The target is threonyl-tRNA synthetase from Alphaproteobacteria, or possibly one domain of it.

Target sequence: MITGPLCRAARALVEWPRDHLANVSGVNVEAIADFEMRKLDPGVEARVKLQHALEQGGALFLPEGNDGLGVRLKFRQRDVRQINRLENEGGPVGEDDI

Starting nanobody, numbered sequentially along its chain: QVQLQESGGGLEQPGGSLRLSCATSGVDLSNQLIGWYRQAPGKQRELVATFTYYGRKIYADFVEGRFTISRDNAKNTVYLQMNGLRPEDTAVYYCHAMRINLRRSSNPEYWGQGTQVTVSS

This is the structural model for those sequences.
Amino acid sequence: MITGPLCRAARALVEWPRDHLANVSGVNVEAIADFEMRKLDPGVEARVKLQHALEQGGALFLPEGNDGLGVRLKFRQRDVRQINRLENEGGPVGEDDI
Amino acid sequence: QVQLQESGGGLEQPGGSLRLSCATSGVDLSNQLIGWYRQAPGKQRELVATFTYYGRKIYADFVEGRFTISRDNAKNTVYLQMNGLRPEDTAVYYCHAMRINLRRSSNPEYWGQGTQVTVSS
């Protein structure tokens, strides 16, 4: 499951500012900041929402095994930028488009 | 119009099993935050198990390997297989979905009506 450091890394990989992650995940931006600085665990519900949002943005969290923690892009960096552009550039898209 | 309908709750003995079902409409179960919460009397609602966007399964620590979440995309149904039931599992169990739209700042959450699970002490 997502950790504070993995959250910070995943945000960098998908090129999201912290407030964007807050908006799409529904987790308060101050709670995300405290989580990423390892000050406070926001609870399992919040961590799930953060992970789900970042996954939808293109982050893939590696299983924690003998190799430790990790996160990578599921898509190439070019594809992540195209996804971010479409989500930010267009006019309204109906909720049934997802 | 997202709709979630739970079934399969009931009364069980400690160590018993139940299978909860959540019939869904208005969602694509692929790449969806969808799963189960529970609420015991006088307590806050808590996550039990959920799928995340890539179909990853996440369980609360208290599950301790006793419950299994699964889904059947063709039937638009999500399941919770509950084994090794304990009296502390007594709660109303809710199906939950959250839709994230990356182009918007809204993240609507949807809840079913709940199904009661009671484990005798």
């Amino acid at each position: 499951m997502i950790t504070g450091p993995l959250c910070r890394a995943a945000r960098a990989l998908v090129e999201w500012p912290r407030d964007h992650l807050a908006n799409v995940s529904g987790v308060n931006v101050e709670a995300i900041a405290d989580f990423e600085m390892r000050k406070l665990d926001p609870g399992v519900e919040a961590r799930v929402k953060l992970q789900h949002a970042l996954e939808q943005g293109g982050a893939l969290f590696l299983p924690e095994g003998n190799d430790g923690l990790g996160v990578r892009l599921k898509f190439r960096q070019r594809d992540v930028r195209q996804i971010n552009r479409l989500e930010n550039e267009g006019g309204p898209v109906g909720e049934d488009d997802i | 119009q997202v709709q979630l309908q739970e079934s399969g709750g009931g009364l069980e003995q400690p160590g018993g099993s139940l299978r909860l079902s959540c019939a869904t409409s208005g969602v694509d179960l692929s790449n969806q935050l969808i799963g189960w919460y529970r609420q015991a009397p006088g307590k806050q609602r808590e996550l039990v198990a959920t799928f995340t966007y890539y179909g990853r399964k996440i369980y609360a620590d208290f599950v301790e390997g006793r419950f299994t979440i699964s889904r059947d995309n063709a039937k638009n149904t999500v399941y919770l297989q509950m084994n090794g039931l304990r009296p502390e599992d007594t709660a109303v169990y809710y199906c939950h979905a959250m839709r994230i739209n990356l182009r918007r700042s809204s993240n609507p959450e949807y809840w079913g009506q709940g199904t009661q699970v009671t484990v005798s002490s």

Every structure and binding outcome here is a prediction, with no measurement behind it.

The binder's Met98, in CDR3, rests against the target's Lys49, while Ser106 has no steady partner. May I ask whether Met98Phe with Ser106Thr weakens the hold? No, the predicted hold becomes firmer, and this becomes the working design. Phe98 covers the target's Ser25 as well as Lys49, and Thr106 brushes Asn23. The broader ring may fill the space better, though the credit cannot be divided between the mutations.

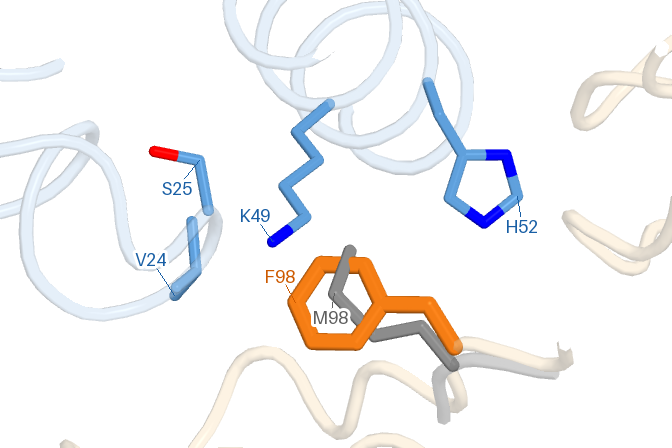
Met98Phe near the target's Ser25 and Lys49, with the old side chain gray, the new one orange and target residues blue. Each close-up shows one of several predicted models, with close polar atoms joined by dashes; the text goes by what most predictions agree on, which may be fewer bonds.

In CDR2, Tyr54 lies against the target's Glu55, Ala59, Leu60 and Lys74, and Arg56 hydrogen-bonds to the target's Phe61 backbone. If we swap in Tyr54Arg and Arg56Gly, does the binder hold differently? Yes, it is predicted to lose hold. No reliable pose emerges. Perhaps the new arginine is unwelcome near Lys74, or the old one is missed.

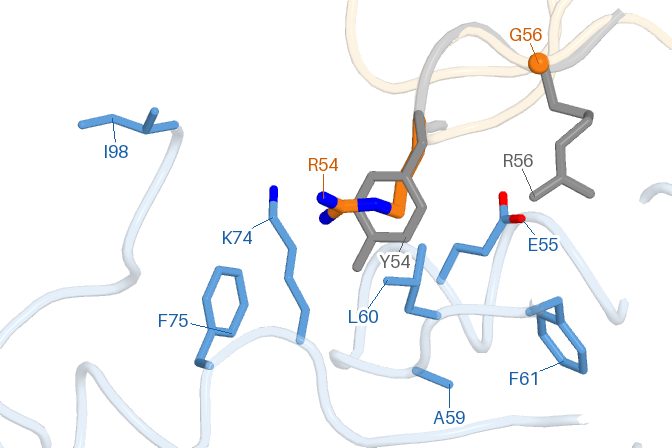
Tyr54Arg and Arg56Gly overlaid on the earlier pose, near the target's Glu55, Phe61 and Lys74.

Tyr54 also hydrogen-bonds to the backbone of the target's Glu55 and Ala59, while Ser105 in CDR3 grazes Asn23. Is binding preserved, improved or reduced following Tyr54Ala and Ser105Gly? Roughly preserved, by prediction, so the working design stays. Ala54 keeps contact only with Glu55, suggesting that the tyrosine's many contacts bring little net benefit.

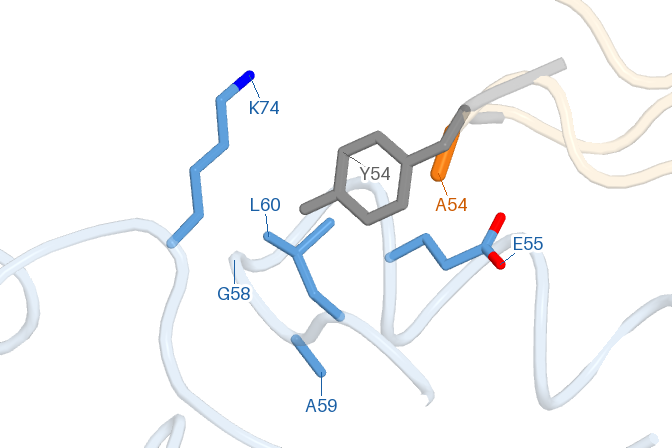
Tyr54Ala near the target's Glu55, Leu60 and Lys74.

Asn31 in CDR1 skims the target's His52, and Leu102 in CDR3 nestles against Trp16, Val24 and Gln56. Should we prioritize Asn31Pro with Leu102Tyr? No, predicted binding falls sharply. The binder finds no convincing placement. Proline could distort CDR1, or tyrosine could be ill suited to the leucine's site.

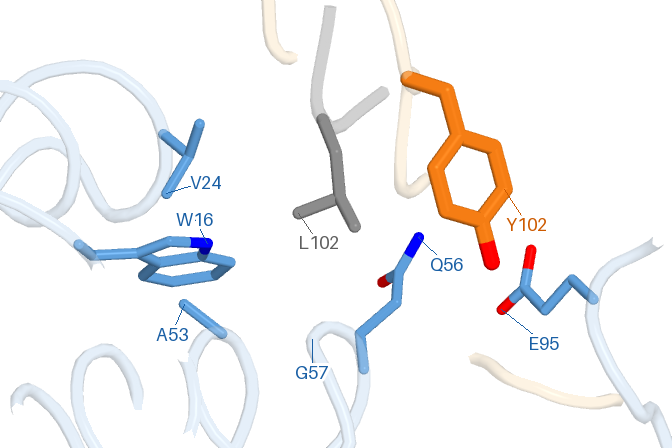
Leu102Tyr overlaid on the earlier pose, near the target's Trp16, Val24 and Gln56.

Ile100 in CDR3 sits among the target's Val24, His52, Ala53 and Gln56, and Ser105 lightly meets Asn23. Is binding gained or reduced with Ile100Arg and Ser105Ala? Greatly reduced, in the prediction, with no dependable pose. The likelier cause is a long, charged side chain entering a largely nonpolar hollow.

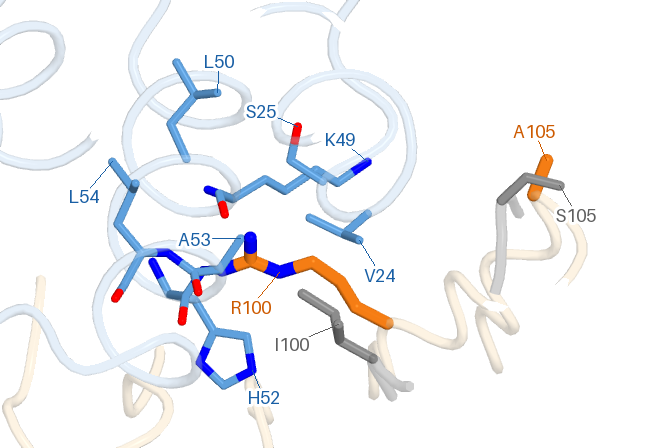
Ile100Arg and Ser105Ala overlaid on the earlier pose, with the target's Val24, His52 and Ala53.

Tyr53 in CDR2 leans on the target's His52, Glu55 and Gln56, and Ser105 remains at the edge of Asn23. Do Tyr53Leu and Ser105Phe loosen the grip? Yes, the predicted grip is much looser. The pose becomes uncertain. Leucine may be a poor substitute for a ring on this polar surface, or phenylalanine may crowd the small serine's place.

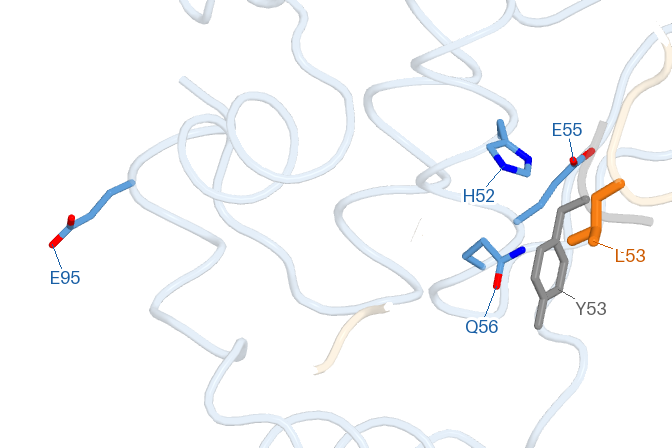
Tyr53Leu near the target's His52, Glu55 and Gln56.

Tyr54 still spans the target's Glu55, Ala59, Leu60 and Lys74, whereas Pro108 in CDR3 has no lasting contact. With Tyr54Gly and Pro108Thr, does the binder hold any differently? Yes, it is predicted to hold far better, and this becomes the working design. Neither new residue steadily touches the target, but other contacts shift. The binder's Arg56 forms a salt bridge with Glu55, Tyr53 hydrogen-bonds to Lys74, and Leu33 reaches Lys49, while two hydrogen bonds to Glu55 disappear. Glycine may let CDR2 settle more comfortably, although replacing the proline could also help by freeing CDR3.

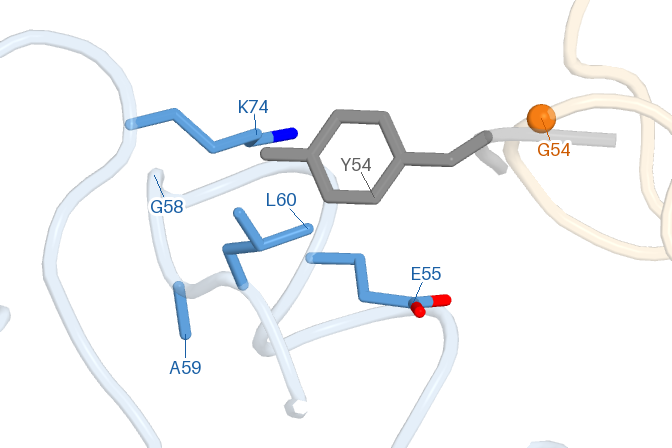
Tyr54Gly near the target's Glu55, Leu60 and Lys74.

Ser105 now hydrogen-bonds to the target's His20 and Asn23. Nearby, Asn107 bonds to the Asn23 backbone and rests on Val24. Do Ser105Gly and Asn107Arg preserve, improve or reduce binding? They reduce it, in the model. Arg107 keeps the backbone bond and reaches the target's Gly26, but Gly105 loses both hydrogen bonds, which may outweigh that extra reach.

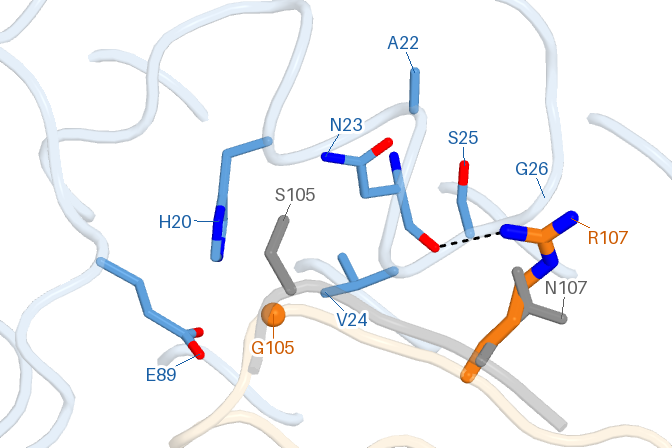
Asn107Arg and Ser105Gly near the target's His20, Asn23, Val24 and Gly26.

Asn31 brushes the target's His52 and Gln56, and Ser105 bonds to His20 and Asn23. Do Asn31Thr and Ser105Gln deserve priority? Not particularly; predicted binding is about unchanged, and we keep the working design. Gln105 merely leans on His20, while Thr31 gains backbone hydrogen bonds to His52 and Gln56. Gains and losses may cancel.

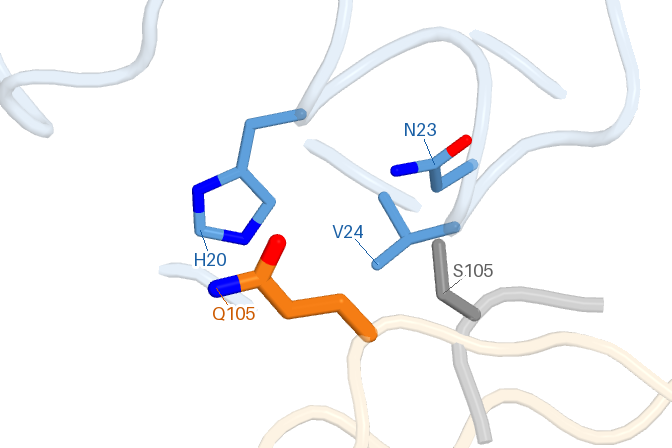
Ser105Gln near the target's His20, Asn23 and Val24.

Gln32 in CDR1 grazes the target's His52, and Phe98 covers Ser25 and Lys49. Do we gain or lose binding with Gln32Tyr and Phe98His? We lose predicted binding. Both residues keep the same partners, so the contacts offer little explanation. A smaller, more polar ring may suit the hydrocarbon stem of Lys49 less well.

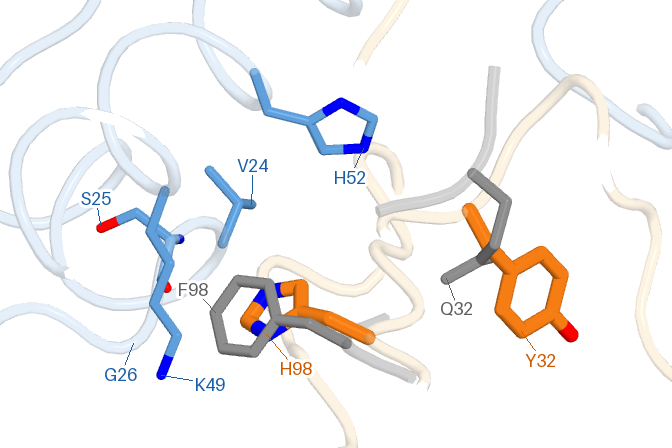
Phe98His and Gln32Tyr with the target's Ser25, Lys49 and His52.

Tyr53 lies against the target's Glu55, Gln56 and Lys74, hydrogen-bonding to the last, while Asn107 holds Asn23 and Val24. Might Tyr53His with Asn107Gly weaken the hold? Yes, the computed hold is reduced. His53 bonds to Gln56 and Lys74 but no longer packs against the lysine. Gly107 gives up Val24, and Ser105 loses its bond to Asn23. Thinner packing at either site could be responsible.

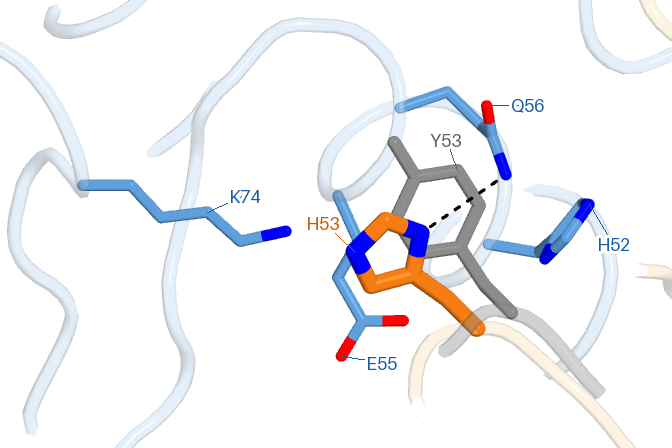
Tyr53His near the target's Glu55, Gln56 and Lys74.

Asn31 only skims the target's His52 and Gln56, while Leu102 presses on Trp16 and Gln56. If we introduce Asn31Gln and Leu102Tyr, does the hold change? Yes, it is predicted to weaken greatly. Gln31 sits much as before, and Tyr102 adds contacts with the target's Val24 and Glu87. Both mutants carrying this tyrosine fare badly, which suggests a poor fit despite its wider reach.

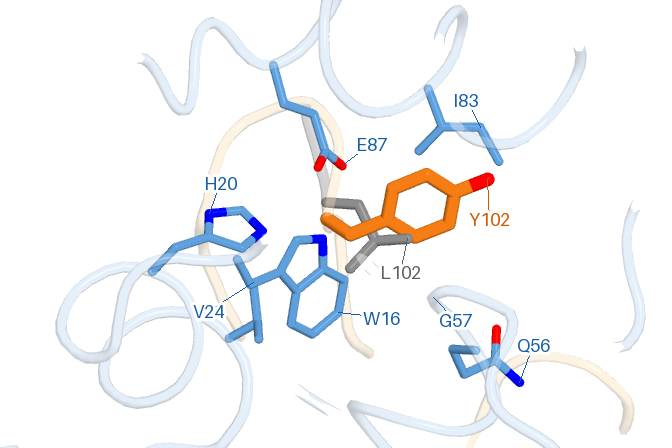
Leu102Tyr near the target's Trp16, Val24, Gln56 and Glu87.

Ser105 and Asn107 together fasten CDR3 to the target's His20, Asn23 and Val24. Is binding preserved, improved or reduced following Ser105Gly and Asn107Pro? Sharply reduced, by prediction. Both residues lose their hydrogen bonds, and Pro107 rests on the target's Gly26 instead. The earlier mutant with Gly105 and Arg107 suffered less, so proline appears to add harm, probably because it stiffens the loop and has no backbone NH to donate.

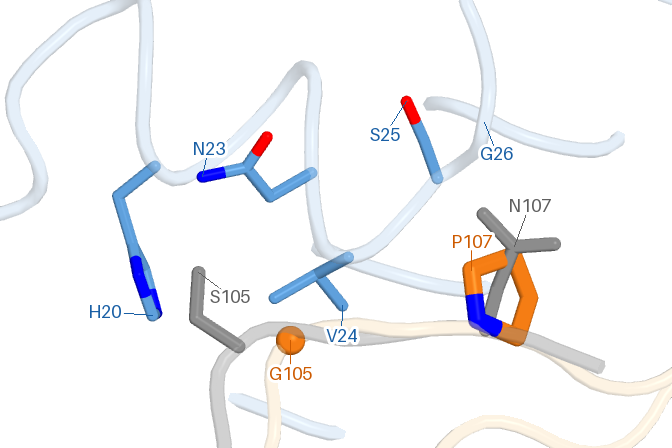
Asn107Pro and Ser105Gly near the target's His20, Asn23 and Gly26.

Leu33 in CDR1 fits against the target's Val48, Lys49 and His52, and Leu102 against Trp16 and Gln56. Should Leu33Val with Leu102Glu be a priority? No, expected binding drops steeply, and no trustworthy pose appears. Valine may be too short to reach the helix, while glutamate brings a charge to a site that seems to prefer hydrocarbon.

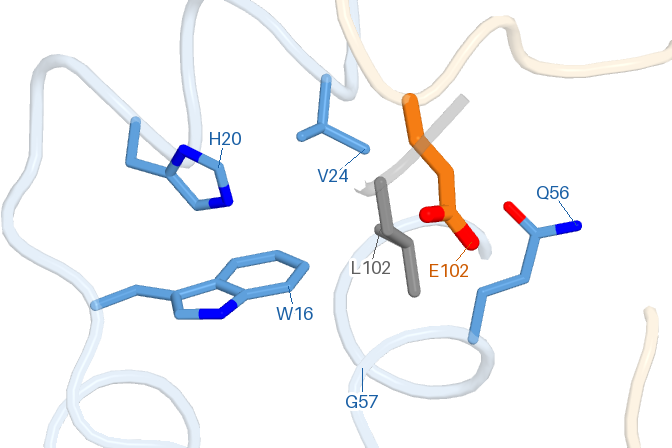
Leu102Glu near the target's Trp16, Val24 and Gln56.

Leu33 has those same three partners, and Thr106 just brushes the target's Asn23 and Val24. Is binding gained or reduced with Leu33Tyr and Thr106Leu? Predicted binding is much reduced. Tyr33 makes hydrogen bonds to the target's Glu55 and His52 backbone but leaves Lys49, while Leu106 stays peripheral. The new bonds probably cannot compensate for a poorer fit against the helix.

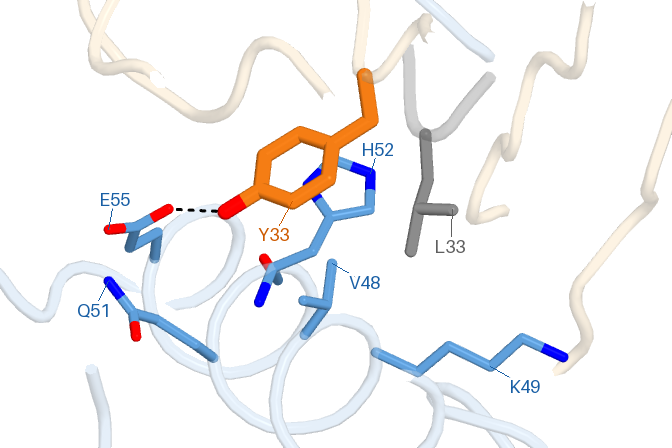
Leu33Tyr near the target's Val48, Lys49, His52 and Glu55.

Phe98 lies over the target's Ser25 and Lys49. Glu109 in CDR3 forms a salt bridge with that lysine but sits near the like-charged Glu45. Do Phe98Tyr and Glu109Asp cost the binder its grip? Yes, the modelled grip is far weaker. Yet Tyr98 adds hydrogen bonds to the target's backbone from Val24 to Gly26, and Asp109 keeps the bridge while avoiding Glu45. These contacts do not explain the loss, though burying a hydroxyl could be costly.

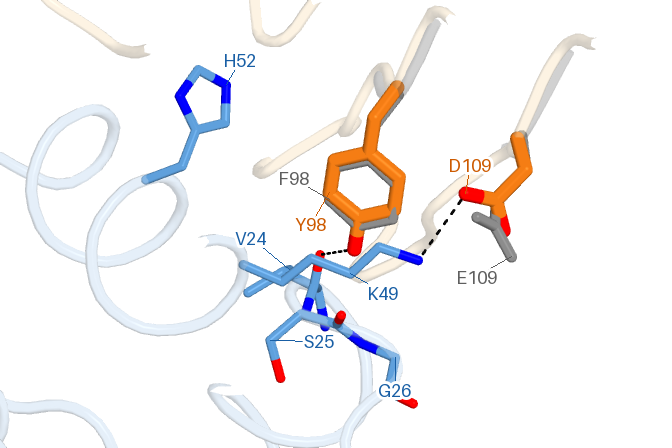
Phe98Tyr and Glu109Asp with the target's Val24, Ser25, Gly26 and Lys49.

The binder's Thr52 in CDR2 grazes the target's His52, and Asn101 in CDR3 grazes Val24. If we swap in Thr52Val and Asn101Ile, does it hold differently? Yes, it is predicted to lose hold. Val52 brushes the target's Val48, Ile101 has no steady partner, and Tyr53 loses Gln56 and its backbone bond to His52. The original polar residues may help shape their loops.

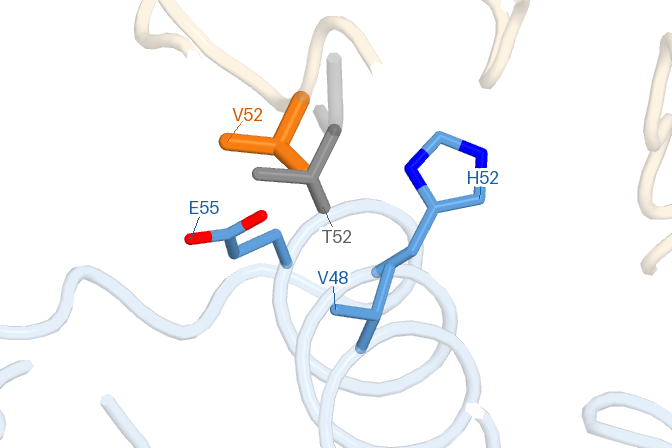
Thr52Val near the target's Val48, His52 and Glu55.

Asn101 is in slight contact with the target's Val24, as is Thr106 with Asn23 and Val24. Do Asn101Asp and Thr106Glu preserve, improve or reduce binding? They about preserve it, in the prediction, and the working design stands. The contacts remain slight, so both charges probably stay exposed to water.

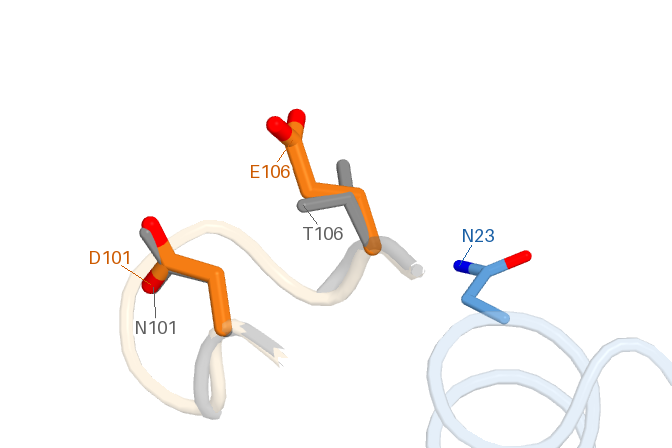
Thr106Glu and Asn101Asp with the target's Asn23.

Leu33 meets the target's Val48, Lys49 and His52, with Thr106 on the fringe by Asn23 and Val24. Should we prioritize Leu33Arg with Thr106Tyr? No, predicted binding falls a long way, and no credible pose is found. Arginine would put a positive charge beside Lys49 in place of nonpolar packing, making it the likelier cause.

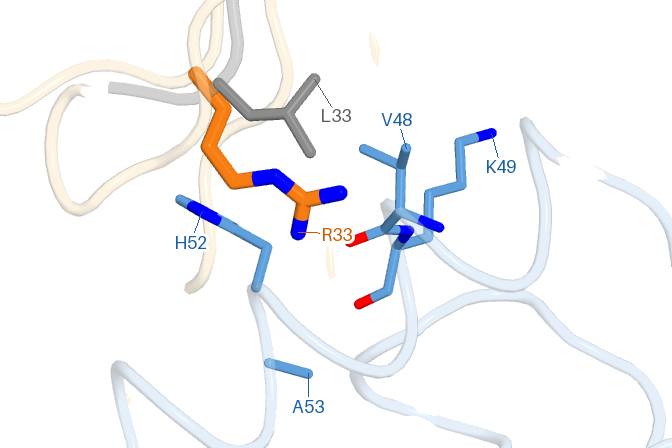
Leu33Arg overlaid on the earlier pose, near the target's Val48, Lys49 and His52.

The best design overall carries Tyr54Gly, Met98Phe, Ser106Thr and Pro108Thr. It is predicted to bind far better than the starting nanobody, with a confidently modelled interface.

Final sequence: QVQLQESGGGLEQPGGSLRLSCATSGVDLSNQLIGWYRQAPGKQRELVATFTYGGRKIYADFVEGRFTISRDNAKNTVYLQMNGLRPEDTAVYYCHAFRINLRRSTNTEYWGQGTQVTVSS

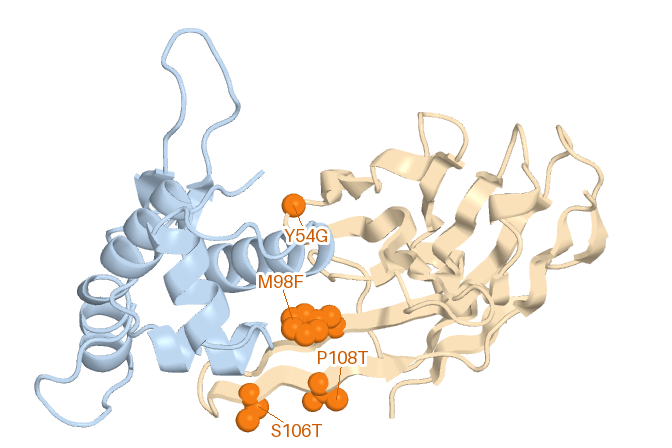
The final complex, with the target pale blue, the binder pale orange and side chains that differ from the start as orange spheres.

What, then, does this target want? The predictions favor well-fitted nonpolar side chains at the center: Leu33 against the target's Val48, Lys49 and His52, Phe98 over Ser25 and Lys49, Ile100 on Val24 and Ala53, and Leu102 by Trp16. The framework's Tyr37 and Leu47, along with Ile58, add support along the target's helix from Val44 to Val48, although they were never varied.

Around that center, they favor Tyr53 reaching the target's Lys74, a flexible glycine at binder position 54, and salt bridges from Arg56 to the target's Glu55 and from Glu109 to Lys49. Small polar residues at binder positions 105 and 107 suit the target's His20 and Asn23, while positions 101 and 106 tolerate negative charge.

The predictions disfavor charges or tyrosines in the nonpolar center, and proline at position 107, even when a substitution adds contacts. Because every mutant pairs two mutations, these preferences for individual positions remain inferences.